The site on UDP-N-acetylenolpyruvoylglucosamine reductase from Anaeromyxobacter sp. poses a problem of mixed chemistry. In this part of the FAD-binding PCMH-type domain, a helix and neighbouring strands present nonpolar side chains flanked by charged ones. A binder has to cover the greasy surface while leaving the polar groups with partners or access to water.

Target sequence: RVGGPADLLCRPADGDALSALLRAVRELGVPLSVLGGGANTLVADAGVRGVVLRLPQEFPGESTDGGTLVLSAGAPISRLPARAHAHGLVGMEFLGGIPGTLGGAAAMNAGTRLGEMKDVVTRLELATPDGTGFVPASALGYAYRTCRLPPGAVIARVEVRLHAG

Starting nanobody (VHH): DVQLQASGGGSVQAGGSLRLSCVASQNLFGGSLMGWYRQVPGSQRERVALIKYKVPMYAGSVEGRFTISRDNAKNSIYLQMNNLKPEDSAVYYCRADYRRPYWGQGTQVTVSS

The two are predicted to dock like this:
């Protein structure tokens, strides 16, 4: 179970709802947590209760175009290789054994000896109180187990480039 | 001063539904935080559901069963309570934060097994 009895849960259905939530949370001045990570939000004292955001496993349906796949940041990591294989794509097997969500993996540049997220991520859709938009991975400053997200941003969707196999 | 009038409580059997309403005496606009709390005797009031603009937020114990909504034209919020359980029995209070907190008088919800 995520959060304690005083925490509130929110499951935004799309990017517009997510941005509206971020605006509301900022105006309320309460901490925001994202299940599975993928956020750069200001969090008050560790004991302060607030809002827990759970992203859906799929925002819109999956899409693919020439080896490119756009997935919800809420997608479980454990299912990503199979979801890619359903589109005839390979390249996410390096995530084997890593727990959590795609958004968390993308934010932390998650990896194993076989690869890391920066090897496949091409763009992130970032949500802020002001709206959503895709940002190229080249602008995110990926380094070992980190990337630079704008303050208050939450990863909504992740675009990866994979290979036919 | 803002006055909040809550209604819609009653008695139902477990598995049943109720719809609570809360009407504000003046226009609070969509930016005010409004919501529902509940209290059983001997306990603190606990948050059930809050709404700011049209963004709903729920306690984990009611998420998926209760739906909060807001009608700004009627200065009202609503709580649709489905699949009610005996542990949902309480006095339900609406609250609005408009410059300061305001509370409605409670409406009793009783769920029998």
């Amino acid at each position: 179970r995520v959060g304690g009895p005083a925490d509130l849960l929110c499951r935004p259905a799309d990017g517009d709802a997510l941005s509206a939530l971020l605006r509301a949370v900022r105006e309320l001045g309460v901490p925001l947590s994202v299940l599975g990570g993928g956020a750069n939000t200001l969090v008050a004292d560790a004991g302060v209760r607030g809002v827990v955001l759970r992203l859906p496993q799929e925002f819109p349906g999956e899409s693919t175009d020439g080896g490119t796949l756009v997935l919800s940041a809420g997608a479980p990591i454990s299912r990503l290789p199979a979801r890619a294989h359903a589109h005839g794509l390979v390249g996410m097997e390096f995530l084997g054994g890593i727990p959590g969500t795609l958004g968390g993996a993308a934010a932390m540049n998650a990896g194993t000896r076989l690869g890391e997220m920066k090897d496949v991520v091409t763009r992130l859709e970032l949500a802020t109180p002001d709206g959503t938009g895709f940002v190229p991975a080249s602008a995110l400053g990926y380094a070992y187990r980190t990337c630079r997200l704008p303050p208050g941003a939450v990863i909504a969707r992740v675009e990866v480039r994979l290979h036919a196999g | 001063d803002v006055q909040l009038q809550a209604s819609g409580g009653g008695s139902v059997q477990a598995g049943g539904s109720l719809r609570l309403s809360c009407v504000a005496s003046q226009n609070l606009f969509g930016g005010s935080l409004m919501g529902w709390y509940r209290q059983v005797p001997g306990s603190q009031r606990e948050r059930v559901a809050l709404i700011k603009y049209k963004v709903p937020m729920y306690a984990g114990s009611v998420e998926g069963r209760f739906t909060i909504s807001r009608d700004n034209a009627k200065n009202s919020i609503y709580l649709q309570m489905n699949n009610l359980k005996p542990e949902d029995s309480a006095v339900y209070y609406c609250r609005a934060d408009y410059r300061r907190p305001y509370w409605g008088q409670g409406t009793q919800v009783t769920v029998s097994s």

Residues are numbered sequentially along each chain, not by an antibody scheme. Every verdict on binding here comes from computed assessment of modelled structures, with nothing measured.

At the start, the binder relies mostly on CDR2. Its Lys52, Tyr53 and Val55 lie along the target helix, while its Leu50, Met57 and Tyr58 meet the strand running from target Leu8 to Cys10. Each mutant is built on the best design so far, the incumbent, and compared with it.

## G30S

G30S, in CDR1, is predicted to bind more tightly and becomes the incumbent. Neither glycine nor serine keeps a steady contact with the target, so contacts do not explain the gain. Serine may limit the loop's flexibility.

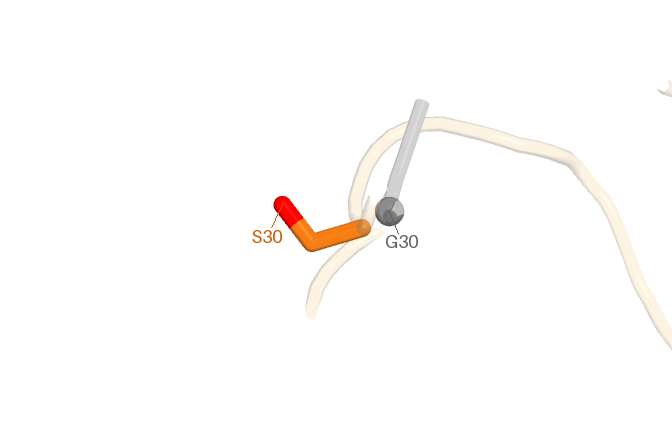
G30S, with no target residue near enough to draw; close-ups show old side chains in gray, new ones in orange and target residues in blue. Dashes in these pictures mark polar contacts in a single prediction; some don't hold up in repeat predictions, and the text doesn't count them.

## L33V

With L33V in CDR1, predicted binding is weaker, and leucine stays. Valine still rests against target Leu28, but binder Arg47 loses its hydrogen bond to the backbone of target Ala6, and binder Tyr53 comes off target Ala24. The β-branched side chain may shift how the nanobody sits.

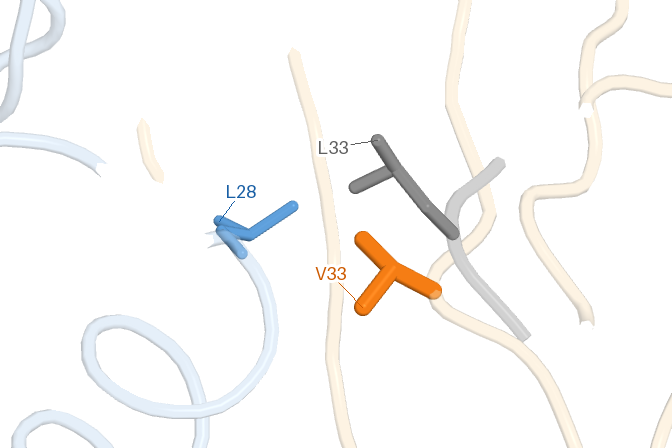
L33V beside target Leu28.

## L33A/A59M

The double mutant L33A/A59M is predicted to bind more tightly, and both mutations are carried forward. Binder Ala33 only grazes target Leu28, where leucine had packed. In CDR2, Met59 brushes target Asp7 and Leu8 as lightly as alanine did. The new contact is elsewhere, between binder Met57 and target Val51, which suggests better seating on the strands. Neither mutation can be credited alone.

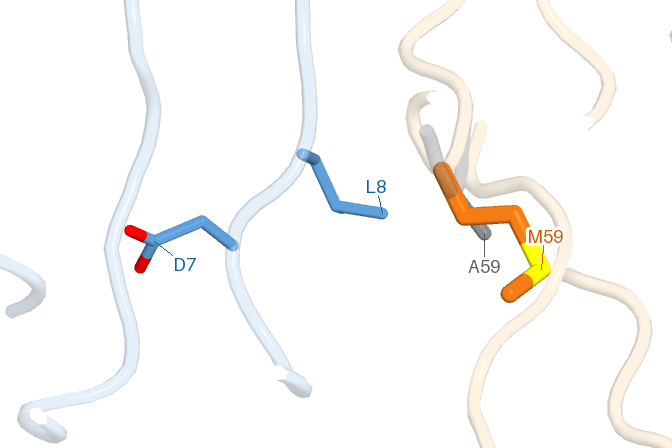
A59M near target Asp7 and Leu8.

## Y53W/M57F

Combining two CDR2 mutations, Y53W/M57F is predicted to bind far more weakly and is dropped. Tryptophan keeps tyrosine's packing against target Arg23, Ala24 and Glu27 but loses the hydrogen bond to Glu27. Phenylalanine retains methionine's contacts with target Leu8, Cys10 and Val51, while trading Leu21 for Ala24, Val25 and Leu28. Either the missing hydrogen bond or the rearranged packing could be responsible.

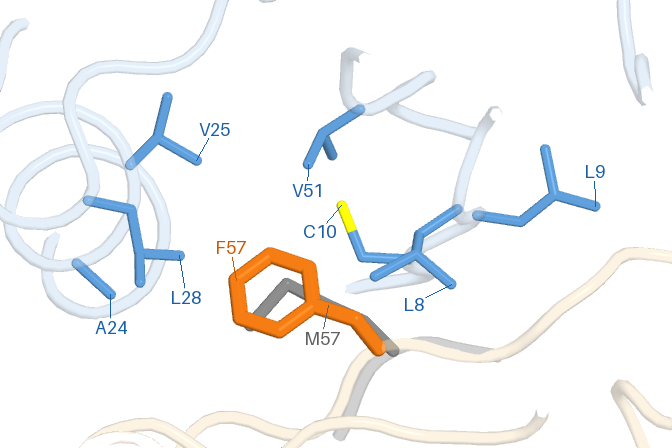
M57F among target Leu8, Cys10, Ala24, Val25, Leu28 and Val51.

## A33Y/K52F

Modelled binding is much weaker for A33Y/K52F, so the incumbent stands. Binder Lys52 had lain across target Ala24, Glu27 and Leu28 and formed a salt bridge with Glu27, while Ala33 just reached Leu28. The mutant cannot be placed reliably, leaving its contacts unknown. Removing the charge and putting two rings near one end of the helix are both plausible costs.

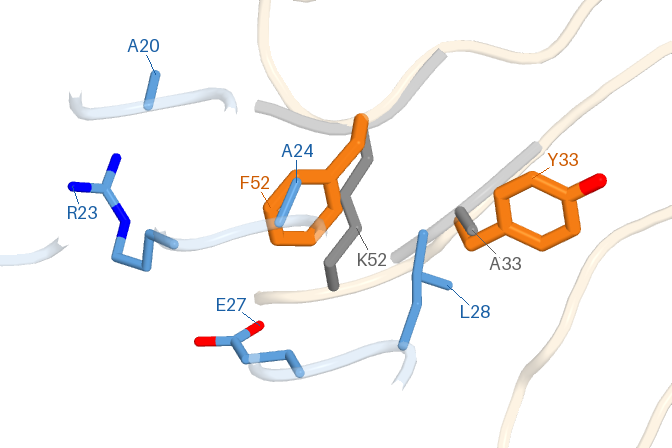
A33Y/K52F laid onto the earlier pose, with target Ala24, Glu27 and Leu28.

## K52M/V55W

K52M/V55W is expected to bind far more weakly and is not kept. No dependable pose emerges. Methionine resembles lysine's hydrocarbon stem but cannot form its salt bridge to target Glu27. Tryptophan may be too bulky where binder Val55 fitted against target Ala20 and Leu21. The two effects cannot be separated.

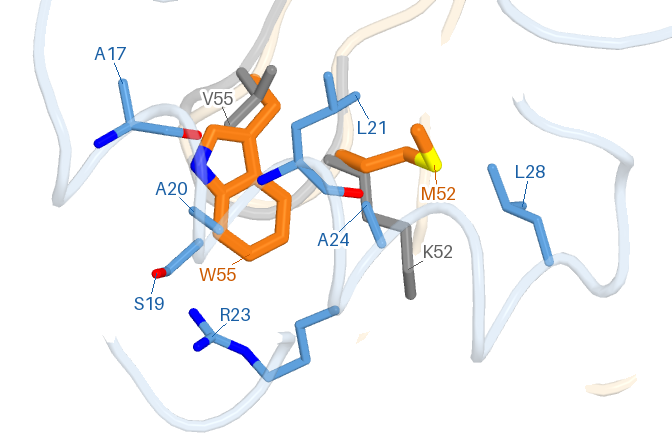
K52M/V55W laid onto the earlier pose, with target Ala20, Leu21, Ala24 and Leu28.

## M57F

On its own, M57F is predicted to bind far more weakly, and methionine remains. The ring again gives up target Leu21 for Ala24, Val25 and Leu28. Binder Leu50 and Val55 gain contacts on the helix, but binder Tyr53 stops packing against target Arg23, as does binder Glu63 against target Leu9. This mutation therefore causes a large loss even without Y53W. A rigid ring probably displaces the interface where flexible methionine adapts to it, so touching more residues need not mean a better fit.

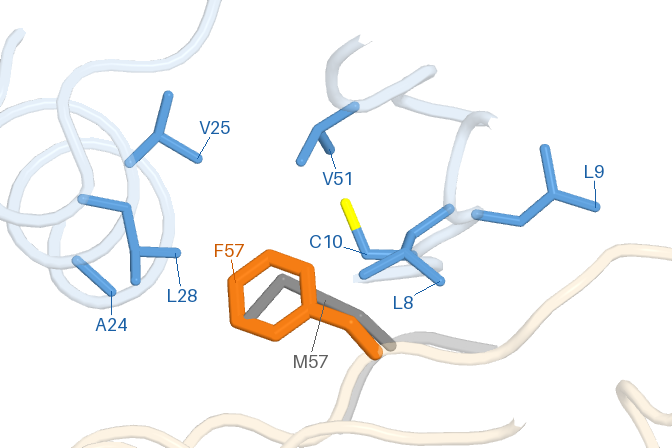
M57F with target Leu8, Cys10, Ala24, Val25, Leu28 and Val51.

## L50Y

The CDR2 mutation L50Y greatly weakens predicted binding and is discarded. Leucine made a nonpolar contact with target Leu8, whereas the tyrosine mutant has no trustworthy placement. The space may not accommodate a longer aromatic side chain with a polar tip.

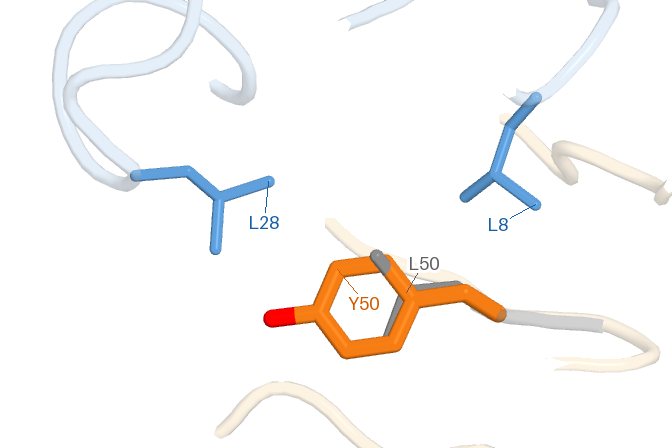
L50Y laid onto the earlier pose, with target Leu8 and Leu28.

## Y53H

Y53H takes over as the incumbent, being predicted to bind more tightly. Like tyrosine, histidine lies against target Arg23, Ala24 and Glu27 and hydrogen-bonds to Glu27. The unchanged contacts do not account for the gain, though the smaller ring may make them with better geometry.

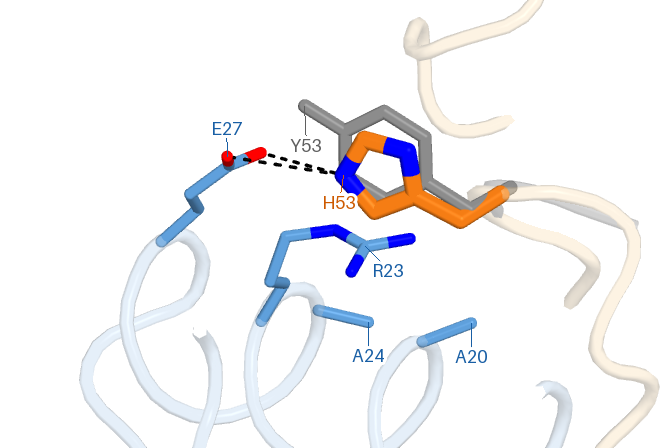
Y53H beside target Ala20, Arg23, Ala24 and Glu27.

## H53N

The H53N mutant is predicted to bind more weakly, so histidine is retained. Asparagine preserves the hydrogen bond to target Glu27 but loses the packing against Arg23, Ala24 and Glu27. The ring's surface apparently adds something that the polar bond alone cannot supply.

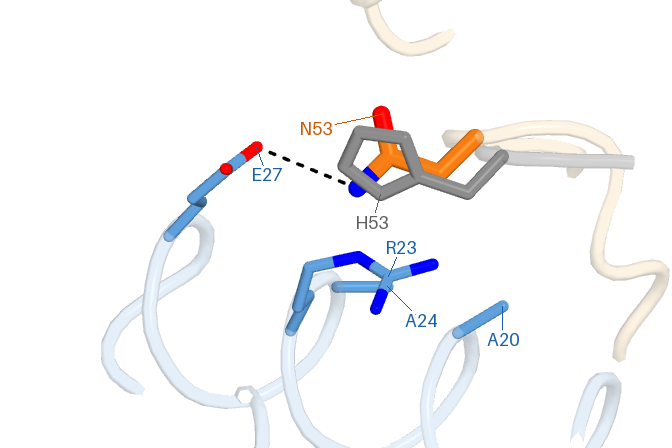
H53N beside target Ala20, Arg23, Ala24 and Glu27.

## K52R/Y58F

For K52R/Y58F, the prediction is much weaker binding, and neither mutation is kept. The pose is too uncertain to read. Arginine retains the charge that paired binder Lys52 with target Glu27, and phenylalanine retains the backbone through which binder Tyr58 hydrogen-bonded to target Leu9. Arginine's broader head or the loss of tyrosine's hydroxyl may matter, but this pair cannot show which.

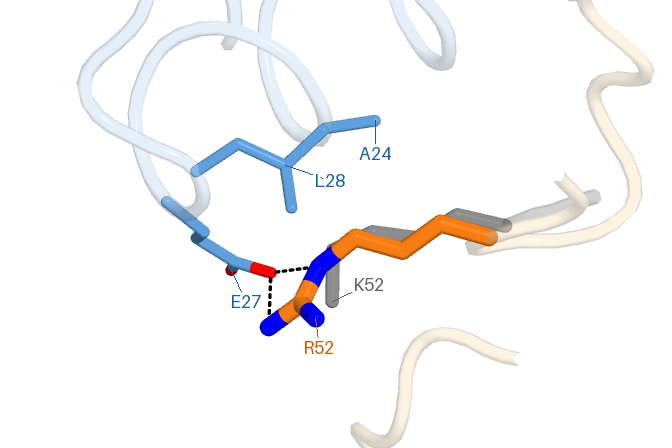
K52R with target Ala24, Glu27 and Leu28.

## H53S

H53S is computed to bind far more weakly and leaves the incumbent in place. Serine holds no steady target contact, losing both histidine's packing on the helix and its hydrogen bond to target Glu27. It is probably too short, which fits a larger penalty than that for asparagine.

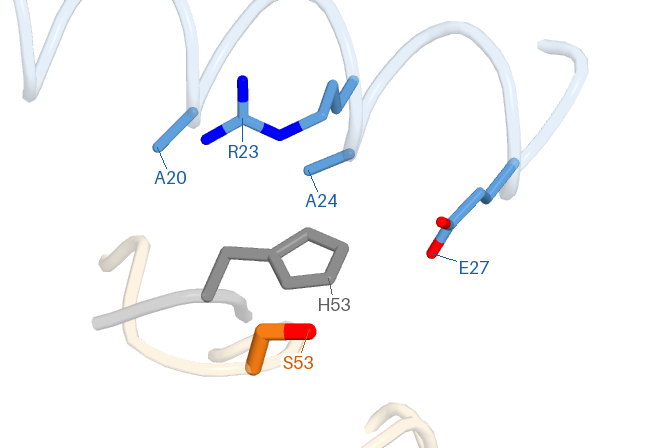
H53S with target Ala20, Arg23, Ala24 and Glu27.

## K52Y

Predicted binding becomes far weaker with K52Y, and lysine stays. The mutant yields no reliable pose, and here the loss belongs to position 52 alone. Tyrosine presumably cannot replace a slim chain that lies over target Ala24 and Leu28 while offering a positive charge to Glu27.

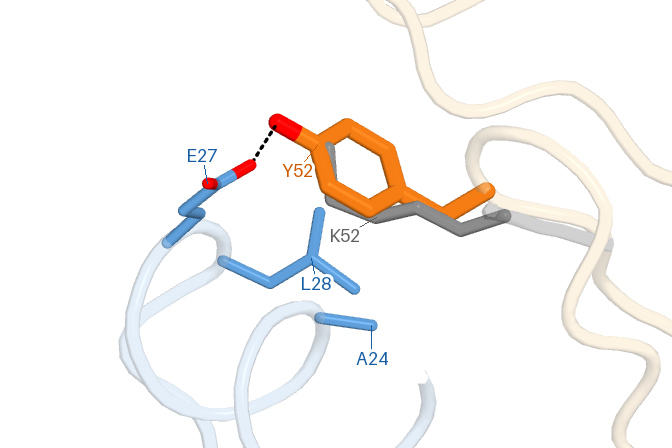
K52Y with target Ala24, Glu27 and Leu28.

## G31A

G31A, in CDR1, is predicted to bind much more weakly and is set aside. Glycine only skims target Glu27, and alanine makes no lasting contact. So small a difference hardly explains the result. The loop may need a backbone conformation that favors glycine.

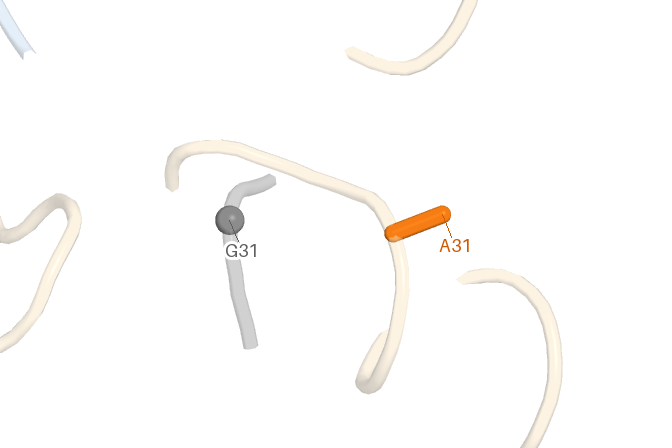
G31A, with the old binder laid onto the new pose and no target residue near enough to draw.

## P56W

With P56W in CDR2, the nanobody is expected to bind far more weakly, so proline is kept. Proline lightly touches target Leu9 and Cys10, and the mutant cannot be positioned with confidence. Proline may shape the backbone between binder Val55 and Met57, or tryptophan may simply lack room.

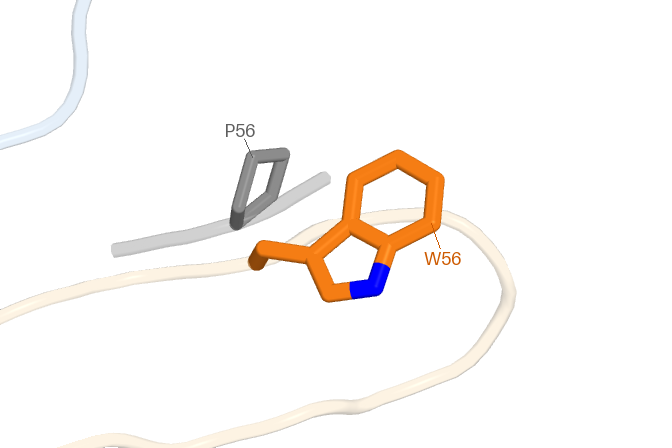
P56W, with no target residue near enough to draw.

## The resulting design and what the target favors

The best design is G30S/L33A/Y53H/A59M. It is predicted to bind far more tightly than the start, with a confidently modelled interface.

Final sequence: DVQLQASGGGSVQAGGSLRLSCVASQNLFSGSAMGWYRQVPGSQRERVALIKHKVPMYMGSVEGRFTISRDNAKNSIYLQMNNLKPEDSAVYYCRADYRRPYWGQGTQVTVSS

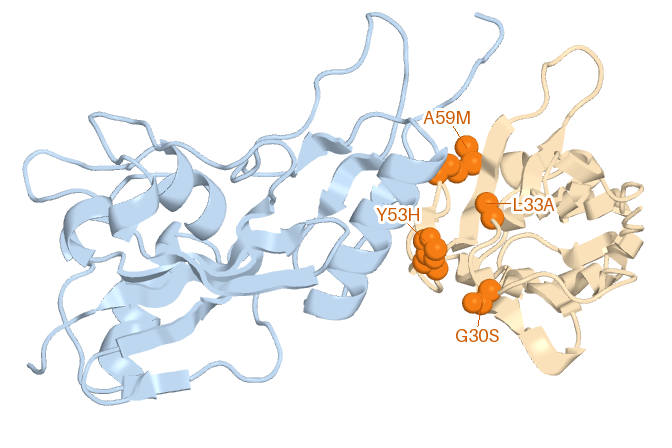
The whole final complex, with the target in pale blue, the binder in pale orange and side chains that differ from the start as orange spheres.

Along the target helix, the predictions favor lysine at binder position 52, forming a salt bridge with target Glu27, and a compact ring at 53 that both packs and hydrogen-bonds to the same glutamate. Histidine is the best residue tried there. Every mutant lacking Lys52 fares much worse, although only tyrosine is tested alone.

On the nonpolar surface, they favor aliphatic side chains: binder Leu50 against target Leu8, binder Val55 against target Ala20 and Leu21, and flexible binder Met57 among target Leu8, Cys10, Leu21 and Val51. Binder Tyr58 adds a backbone hydrogen bond to target Leu9. From the framework, Glu63 forms a salt bridge with target Arg11, and Arg47 rests on target Leu8.

Around this core, the predictions favor binder Ser30, Gly31 and Pro56, with Ala33 and Met59 taken as a pair. They argue against aromatic replacements at 50, 52, 56 and 57, valine at 33, and side chains at 53 too small to pack against the helix.